The surface this nanobody covers is mostly helical, with a few adjoining loops, and mixes exposed hydrophobic side chains with charged and polar ones. It belongs to deoxycytidine triphosphate deaminase from Gammaproteobacteria, and the sequence shown may be one domain of the protein. All structures and binding effects here are computed, and none is an experimental measurement.

Target sequence: MKELDTQTRTELEAAAFRRLLAHLDTHKEVQNIDLMILADFCRNCLSKWMVAAAEERAVPLDYEAAREYVYGMPYNEWKTRYQQPATAEQQAAFEARQAAKREAAQIQGVS

Starting nanobody: EVQLLESGGGEVQPGGSLRLSCAASGFTVSSYAMSWYRQAPGKQREWVSEILSSGSTEYAESVKGRFTISRDNAKNTLYLQMSSLRAEDTAVYYCATTLFDYDDLHKPADKYWGQGTLVTVKP

Predicted structure:
């Protein structure tokens, strides 16, 4: 990776990101709350990261447009077709993840 | 309308006990994680304890074995039983919750705080 110029490295990273989106799209049964429980990110996080990157570069990109790109359809449509209501077990596991994040932030002096 | 109202603070001698209450309205206490925080004068607000919707409890190391968090779902009320109190426990105590939108976990979740109740442990 060190030997690659910046443009080539960026193109490889973008190709990998597109592959990730395509891979997630073959696993629509995996809920965003499941990803949040496992790894503290989900499809909506990817959208927020794109918006944040756009803001840093003064590029207009609104969150709904970013979500449409990530999901391949408007988010409200994806939610209607594929999202399931969170179960009590999923909510408890999500709360436990959030509690662990708070604890880690206290150790690092970040709240 | 979400409200959290703490009570039960007061003055106590070292080694004493107090029970704090947090009456909640506008949501069901048992459906969300509920927390206690405290803030001593001139210091940052610090986390004290949490009870998850499952009933699991967690405590800051500084209060483990001395404080017990609990809830009464019929009264929609959170409690903090404090015992073996020390001078360093002197603070304003706040209850708090984050009401996550499980339909869209990335909407900004509102964090709600009570007004606080003062606990003073005399030297």
């Amino acid at each position: 990776m060190k030997e690659l110029d910046t443009q080539t490295r960026t193109e490889l990273e973008a190709a990998a990101f597109r592959r990730l989106l395509a891979h997630l799209d073959t696993h629509k049964e995996v809920q965003n709350i499941d990803l949040m429980i496992l790894a503290d990110f989900c499809r909506n996080c990817l959208s927020k990261w794109m918006v944040a990157a756009a803001e840093e570069r003064a590029v207009p990109l609104d969150y709904e447009a970013a979500r449409e790109y990530v999901y391949g359809m408007p988010y409200n449509e994806w939610k209607t077709r594929y999202q399931q209501p969170a179960t009590a077990e999923q909510q408890a596991a999500f709360e436990a993840r959030q509690a662990a994040k708070r604890e880690a932030a206290q150790i690092q002096g970040v709240s | 309308e979400v409200q959290l109202l703490e009570s039960g603070g007061g003055e106590v001698q070292p080694g004493g006990s107090l029970r704090l209450s947090c009456a909640a309205s506008g949501f069901t206490v048992s459906s969300y994680a509920m927390s206690w925080y405290r803030q001593a004068p001139g210091k940052q607000r610090e986390w004290v304890s949490e009870i998850l919707s499952s009933g699991s409890t967690e405590y800051a190391e500084s209060v483990k074995g001395r404080f017990t968090i609990s809830r009464d779902n019929a009264k929609n009320t959170l409690y903090l039983q404090m015992s073996s109190l020390r001078a360093e426990d002197t603070a304003v105590y706040y209850c708090a919750t984050t009401l996550f939108d499980y339909d869209d976990l990335h909407k900004p979740a509102d964090k709600y705080w009570g007004q606080g109740t003062l606990v003073t442990v005399k030297p």

Numbering runs sequentially along each chain and follows no antibody scheme. In the starting model, the binder's CDR1 and CDR2 loops meet the target helix carrying Glu95 and Arg102, while CDR3 reaches across target Phe94 and Ile33 toward Lys48. Each mutant is built on and compared with the reference, the best design so far. Substitutions carry forward only when a mutant becomes the reference.

## Mutant 1

Q: What happens with Ser53 to Asn in CDR2, plus Phe100 to Tyr, Tyr102 to Leu and Asp104 to Thr in CDR3?

A: The set is predicted to impair binding severely. In the reference, Ser53 hydrogen-bonds to target Glu95, both aromatic rings rest on target Phe94, and Asp104 pairs with target Arg67. The mutant cannot be placed reliably, and no single substitution can be blamed.

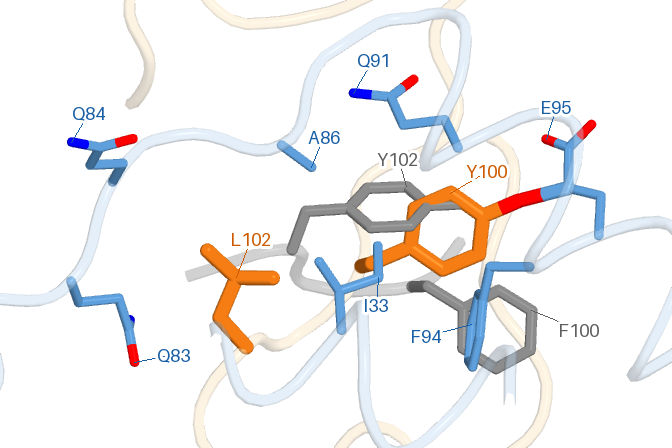
Tyr102 to Leu and Phe100 to Tyr, with old side chains gray, new ones orange, and target residues including Ile33 and Phe94 blue. These views use one predicted model apiece and draw its polar contacts as dashes; the text counts only contacts that most of the models share.

## Mutant 2

Q: How does Leu52 to Lys in CDR2 fare?

A: It is expected to reduce affinity greatly. Leucine lies against target Glu95 and Ala96, whereas lysine yields no dependable binding geometry. Despite the nearby acid, this spot seems to prefer nonpolar packing to a positive charge.

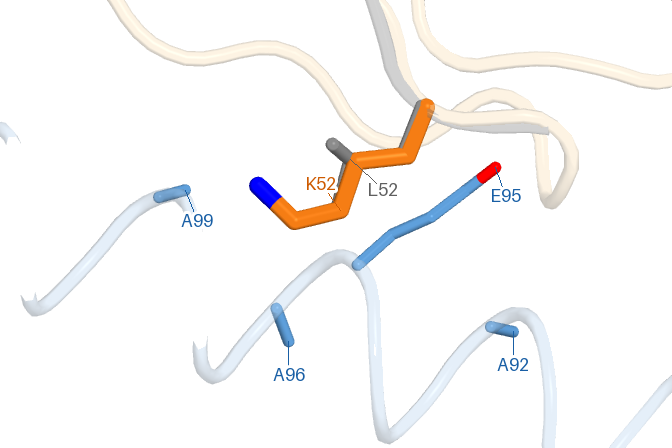
Leu52 to Lys, overlaid on the reference pose beside target Glu95, Ala96 and Ala99.

## Mutant 3

Q: What does Ser31 to Glu in CDR1 do?

A: Predicted affinity is essentially unchanged, so serine stays. Either residue only grazes target Gln91 and Glu95, which may explain the tolerance. Binder Glu58 loses its salt bridge to target Arg102 at no evident cost.

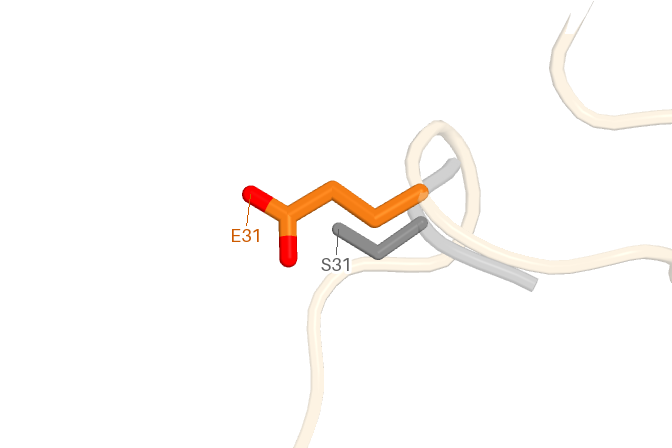
Ser31 to Glu, with no target residue close enough to draw.

## Mutant 4

Q: What about Glu50 to Thr in CDR2, with Phe100 to Met, Tyr102 to Val and His106 to Tyr in CDR3?

A: Together they are predicted to impair binding greatly. Glu50 had formed a salt bridge with target Arg102, the two rings had covered target Phe94, and His106 had nestled among target Met36, Cys42, Asn44, Cys45 and Lys48. No trustworthy pose emerges to show which change matters most.

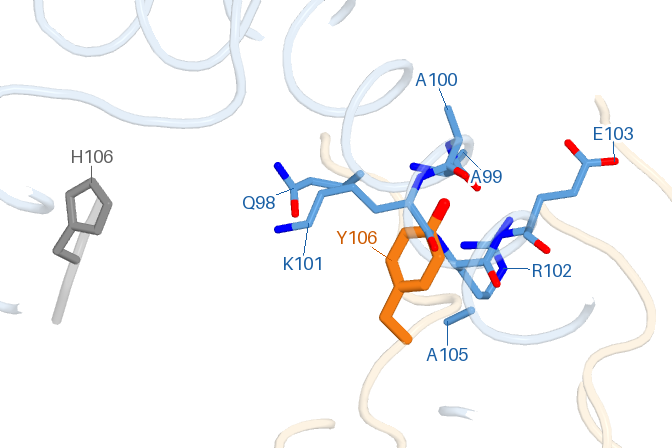
His106 to Tyr, overlaid on the reference pose, with target Gln98, Lys101 and Arg102.

## Mutant 5

Q: How does the design respond to Ala33 to Met in CDR1?

A: This substitution is expected to enhance affinity, and the mutant becomes the reference. Both residues touch target Glu95 and make a backbone hydrogen bond to it. Elsewhere, binder Asp103 gains a salt bridge to target Lys79, while His106 loses its hydrogen bond to target Lys48. Methionine may fill space better, but the local contacts do not explain the gain.

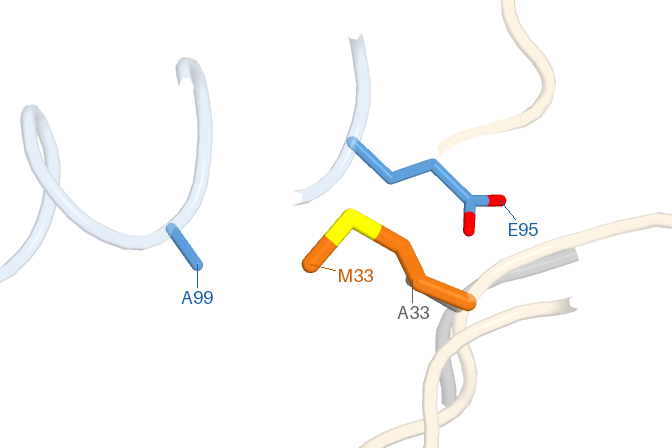
Ala33 to Met beside target Glu95 and Ala99.

## Mutant 6

Q: What follows from Tyr102 to Pro, Leu105 to Pro, His106 to Ser and Lys107 to Ser, all in CDR3?

A: The combination is expected to reduce affinity. Tyr102 and Leu105 had covered target Ile33 and Phe94, and His106 had leaned on target Lys48, but their replacements hardly reach the target. Position 107 makes no lasting contact either way. Lost packing is a plausible cause, along with the broken salt bridge from binder Asp104 to target Arg67.

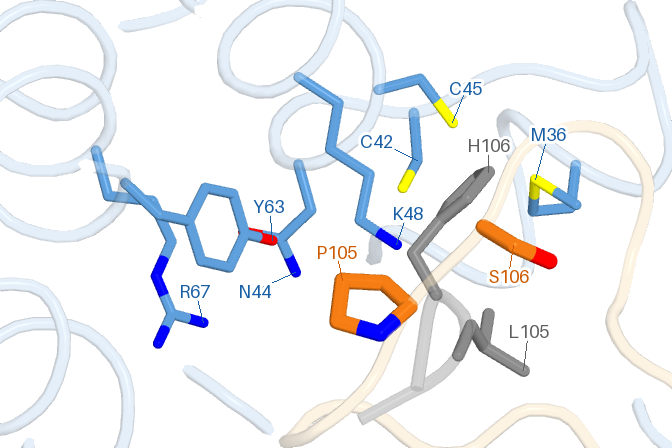
Leu105 to Pro and His106 to Ser near target Met36, Asn44, Cys45 and Lys48.

## Mutant 7

Q: What about Glu58 to Thr in CDR2, with Leu105 to Pro, Lys107 to Ala and Pro108 to Asp in CDR3?

A: These are predicted to improve binding, and all four enter the reference. Pro105 keeps leucine's contacts with target Ile33, Met36 and Phe94. Two previously unengaged positions now meet the surface: Asp108 forms a salt bridge with target Lys48, and Ala107 brushes target Met36. Position 58 remains free. Binder Ser31 and Ser53 also gain hydrogen bonds to target Gln91, as does Tyr102 to target Glu95, so the benefit may be spread across the interface.

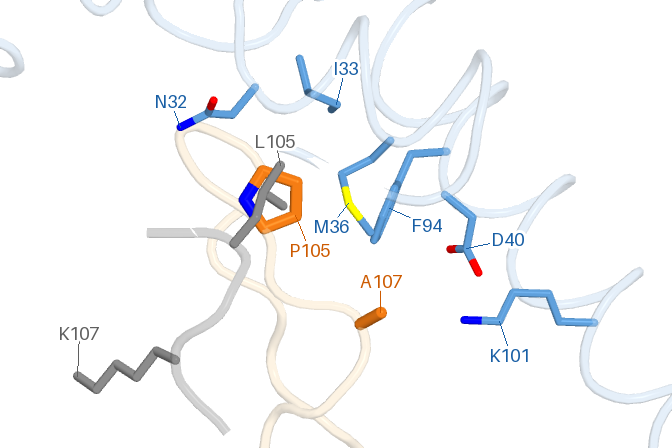
Leu105 to Pro and Lys107 to Ala with target Ile33, Met36, Asp40 and Phe94.

## Mutant 8

Q: What is the effect of Met33 to Lys in CDR1?

A: Lysine is expected to reduce affinity sharply. Methionine rests against target Glu95 and Gln98. Lysine pairs with that glutamate but also approaches the positive target Arg102, and the binder shifts, losing hydrogen bonds from its Ser31, Tyr37 and Ser53. The new salt bridge apparently cannot repay that disruption.

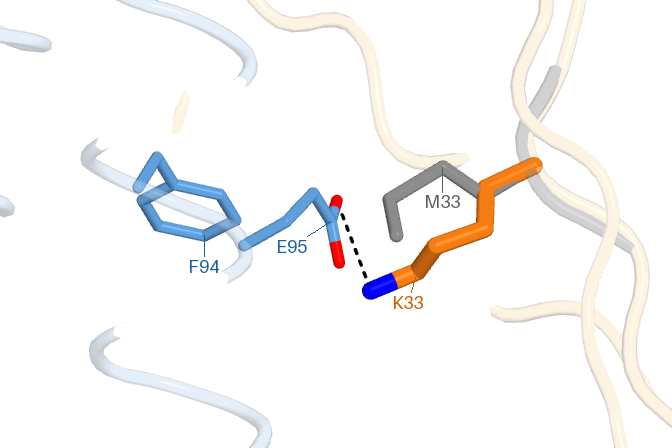
Met33 to Lys near target Phe94 and Glu95, with the old binder overlaid on the new pose.

## Mutant 9

Q: How does Glu50 to Leu in CDR2 compare?

A: It is predicted to impair binding. Leucine touches target Ala99 and Arg102 but cannot keep glutamate's salt bridge to the arginine. Although binder Asp110 picks up that partner, charge pairing from position 50 seems more useful.

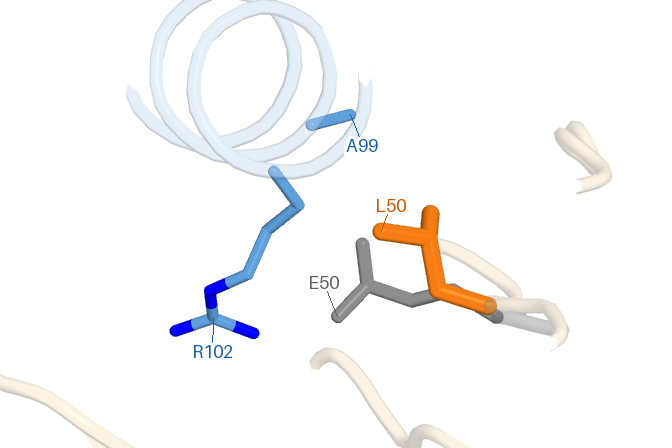
Glu50 to Leu beside target Ala99 and Arg102.

## Mutant 10

Q: What does Tyr102 to Leu in CDR3 do by itself?

A: Alone, it is expected to reduce affinity greatly. Tyrosine lies against target Gln91, Phe94 and Glu95 and hydrogen-bonds to the last. Leucine holds no stable contact and the binder moves, suggesting that a shorter, branched side chain cannot stand in for the ring and its hydroxyl.

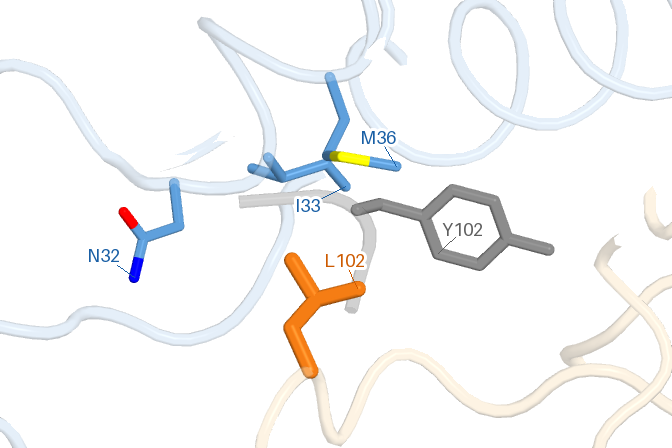
Tyr102 to Leu with target Asn32, Ile33 and Met36, the old binder overlaid on the new pose.

## Mutant 11

Q: What comes of His106 to Glu in CDR3?

A: Glutamate is predicted to improve binding and joins the reference. Histidine touched target Asn44 and hydrogen-bonded to target Lys48. Glutamate fits against target Met36, Cys42 and Cys45 and holds that lysine through a backbone hydrogen bond and a salt bridge, which binder Asp108 gives up. Neighbouring Asp104 and Ala107 gain hydrogen bonds to target Gln83 and Tyr63, respectively. Charge and fit probably both contribute.

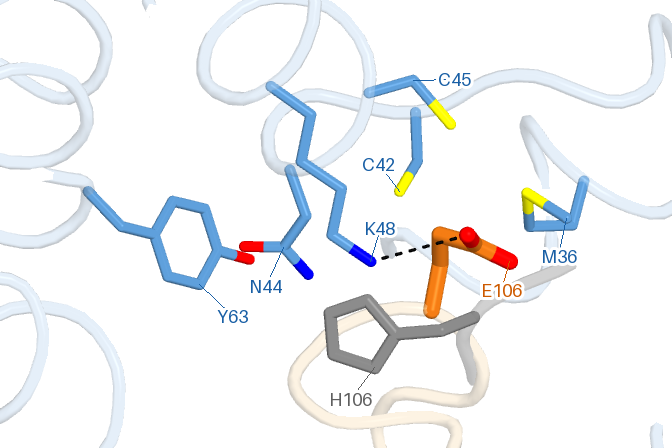
His106 to Glu among target Met36, Cys42, Cys45 and Lys48.

## Mutant 12

Q: How does Pro105 to Ser in CDR3 fare?

A: The change is predicted to impair binding severely. Proline sits on target Ile33 and Phe94, while serine only skims target Lys79 in a displaced pose. A small polar residue probably sacrifices both hydrophobic contact and loop rigidity.

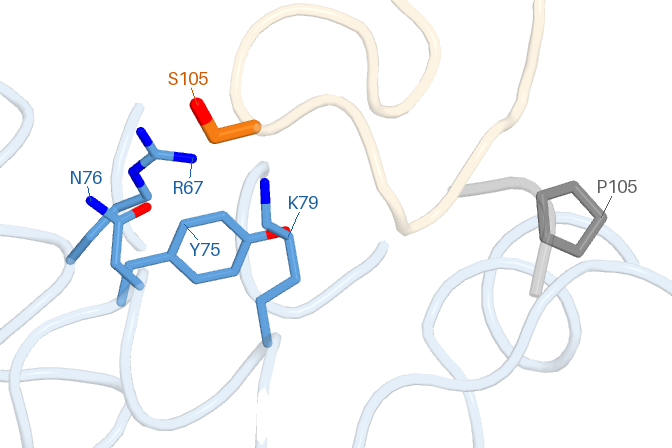
Pro105 to Ser with target Arg67, Tyr75 and Lys79, the old binder overlaid on the new pose.

## Mutant 13

Q: What happens with Tyr102 to Phe in CDR3?

A: Removing the hydroxyl is expected to reduce affinity greatly. The ring still meets target Gln91, Phe94 and Glu95, and adds target Ile33, but the hydrogen bond to the glutamate disappears. Binder Asp104 also loses hydrogen bonds to target Asn32 and Gln83, so the hydroxyl may help position the wider loop.

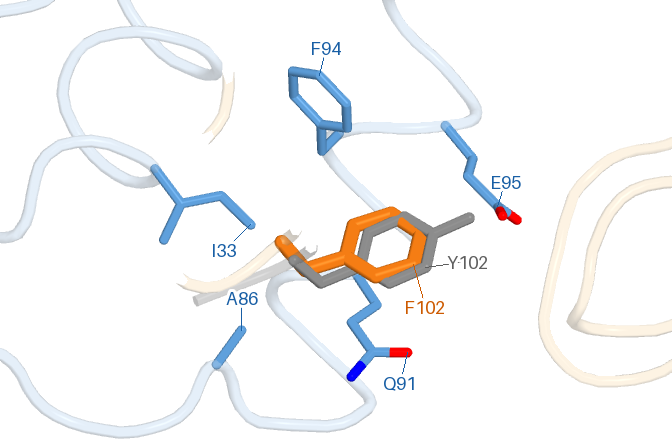
Tyr102 to Phe beside target Ile33, Gln91, Phe94 and Glu95.

## Mutant 14

Q: What about Ser31 to Arg in CDR1, Glu50 to Lys and Ser53 to Thr in CDR2, and Asp104 to Phe in CDR3?

A: This set is predicted to impair binding severely, and it gives no reliable pose. In the reference, both serines hydrogen-bond to target Gln91, Glu50 pairs with target Arg102, and Asp104 bonds to target Asn32, Asn44, Tyr75 and Gln83. Charge reversal at 50 and a nonpolar ring at 104 are plausible causes, though neither is isolated.

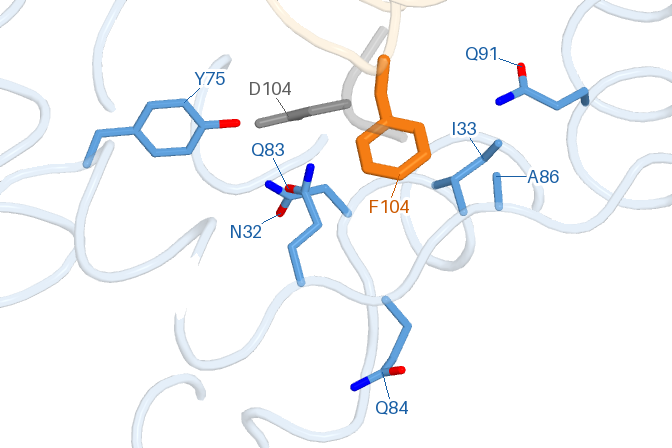
Asp104 to Phe with target Asn32, Ile33, Tyr75 and Gln83.

## Mutant 15

Q: What results from Glu50 to Thr in CDR2, with Glu106 to Asp, Ala107 to Pro and Lys111 to Gly in CDR3?

A: Jointly they are expected to reduce affinity sharply. Thr50 loses the salt bridge to target Arg102. Asp106 still pairs with target Lys48 but lacks glutamate's packing, and Pro107 trades a backbone hydrogen bond to target Tyr63 for contact with target Met36 and Cys45. Gly111 removes a positive charge near target Arg102, but any relief appears outweighed.

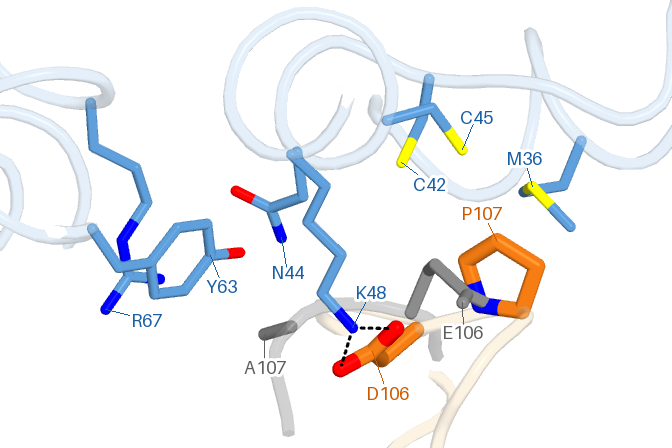
Glu106 to Asp and Ala107 to Pro near target Met36, Cys45, Lys48 and Tyr63.

## Mutant 16

Q: What is the effect of Ser31 to Gly in CDR1?

A: Predicted binding stays about the same, and the reference keeps serine. Glycine preserves the backbone hydrogen bond to target Gln91, so the side chain seems to add little.

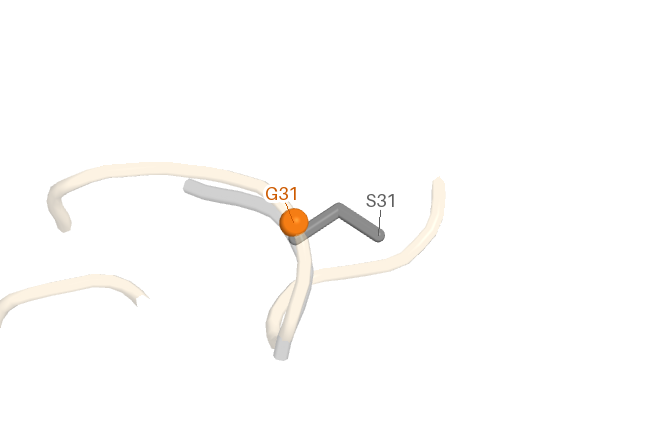
Ser31 to Gly, with no target residue near enough to show.

## Mutant 17

Q: How does the design respond to Pro105 to Phe in CDR3?

A: Phenylalanine is predicted to impair binding greatly. It keeps proline's contacts with target Ile33 and Phe94, reaches target Asn32 and Met36, and adds a backbone hydrogen bond to target Asn44. However, binder Asp104 loses its hold on target Asn32 and Gln83. The extra contacts may come at the price of the loop's shape.

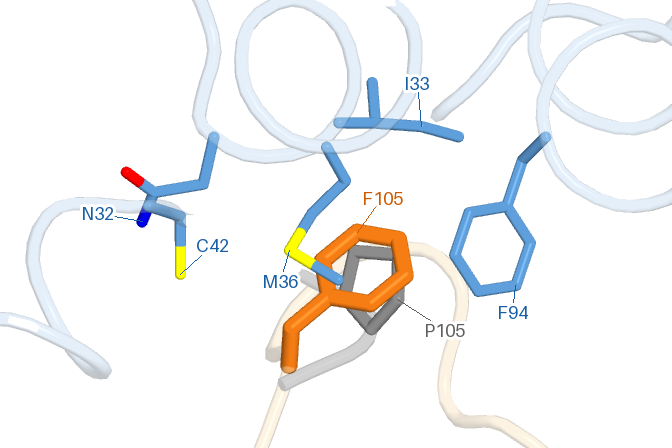
Pro105 to Phe among target Asn32, Ile33, Met36 and Phe94.

## Mutant 18

Q: What about Ser54 to Glu in CDR2, with Phe100 to Met, Tyr102 to Val and Pro105 to Ser in CDR3?

A: The group is expected to reduce affinity greatly. The binder shifts, and positions 102 and 105 both leave target Phe94. Met100 keeps that contact and extends to target Asn32 and Ile33, while position 54 still only grazes target Glu95. The result echoes Pro105 to Ser alone, though the other substitutions may contribute.

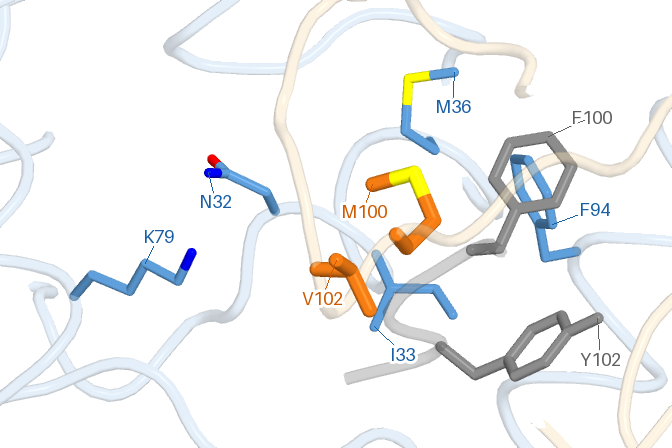
Phe100 to Met and Tyr102 to Val with target Ile33, Lys79 and Phe94, the old binder overlaid on the new pose.

## Mutant 19

Q: What does Glu106 to Ser in CDR3 do?

A: It is predicted to impair binding severely. Serine hydrogen-bonds to target Lys48 but gives up the salt bridge and the fit against target Met36, Cys42 and Cys45. Binder Asp108 pairs with the lysine again, suggesting that a nearby charge alone cannot replace glutamate's reach and packing.

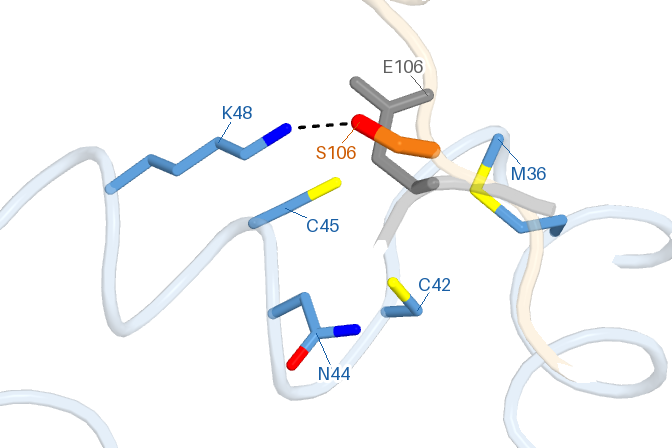
Glu106 to Ser beside target Met36, Cys42, Cys45 and Lys48.

## What the predictions favor

Mutant 11 is the best design overall and is expected to enhance affinity greatly over the start. It carries Ala33 to Met, Glu58 to Thr, Leu105 to Pro, His106 to Glu, Lys107 to Ala and Pro108 to Asp.

Its sequence: EVQLLESGGGEVQPGGSLRLSCAASGFTVSSYMMSWYRQAPGKQREWVSEILSSGSTTYAESVKGRFTISRDNAKNTLYLQMSSLRAEDTAVYYCATTLFDYDDPEADADKYWGQGTLVTVKP

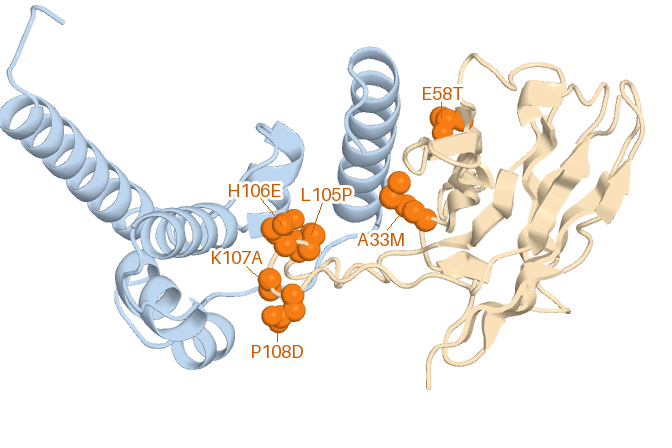
The final complex, with the target pale blue, the binder pale orange, and side chains that differ from the start as orange spheres.

The predictions favor a CDR3 that covers target Ile33 and Phe94 and anchors itself with polar contacts on either side. That means tyrosine at binder position 102, with its hydroxyl bonded to target Glu95, a compact proline at 105, and glutamate at 106 to combine packing with a salt bridge to target Lys48. Binder Phe100, Asp104 and, in CDR2, Ser53 also sit in the modelled interface, but they change only in groups, so their individual worth is less certain.

Along the target helix bearing Glu95 and Arg102, the models favor methionine at binder position 33, leucine at 52, and glutamate at 50 opposite the arginine. Position 31 tolerates both glutamate and glycine.

The predictions argue against lysine at 33 or 52, losing the acid at 50, leucine or phenylalanine at 102, serine or phenylalanine at 105, and serine at 106. On this surface, an added contact or salt bridge is best judged together with what it disturbs around it.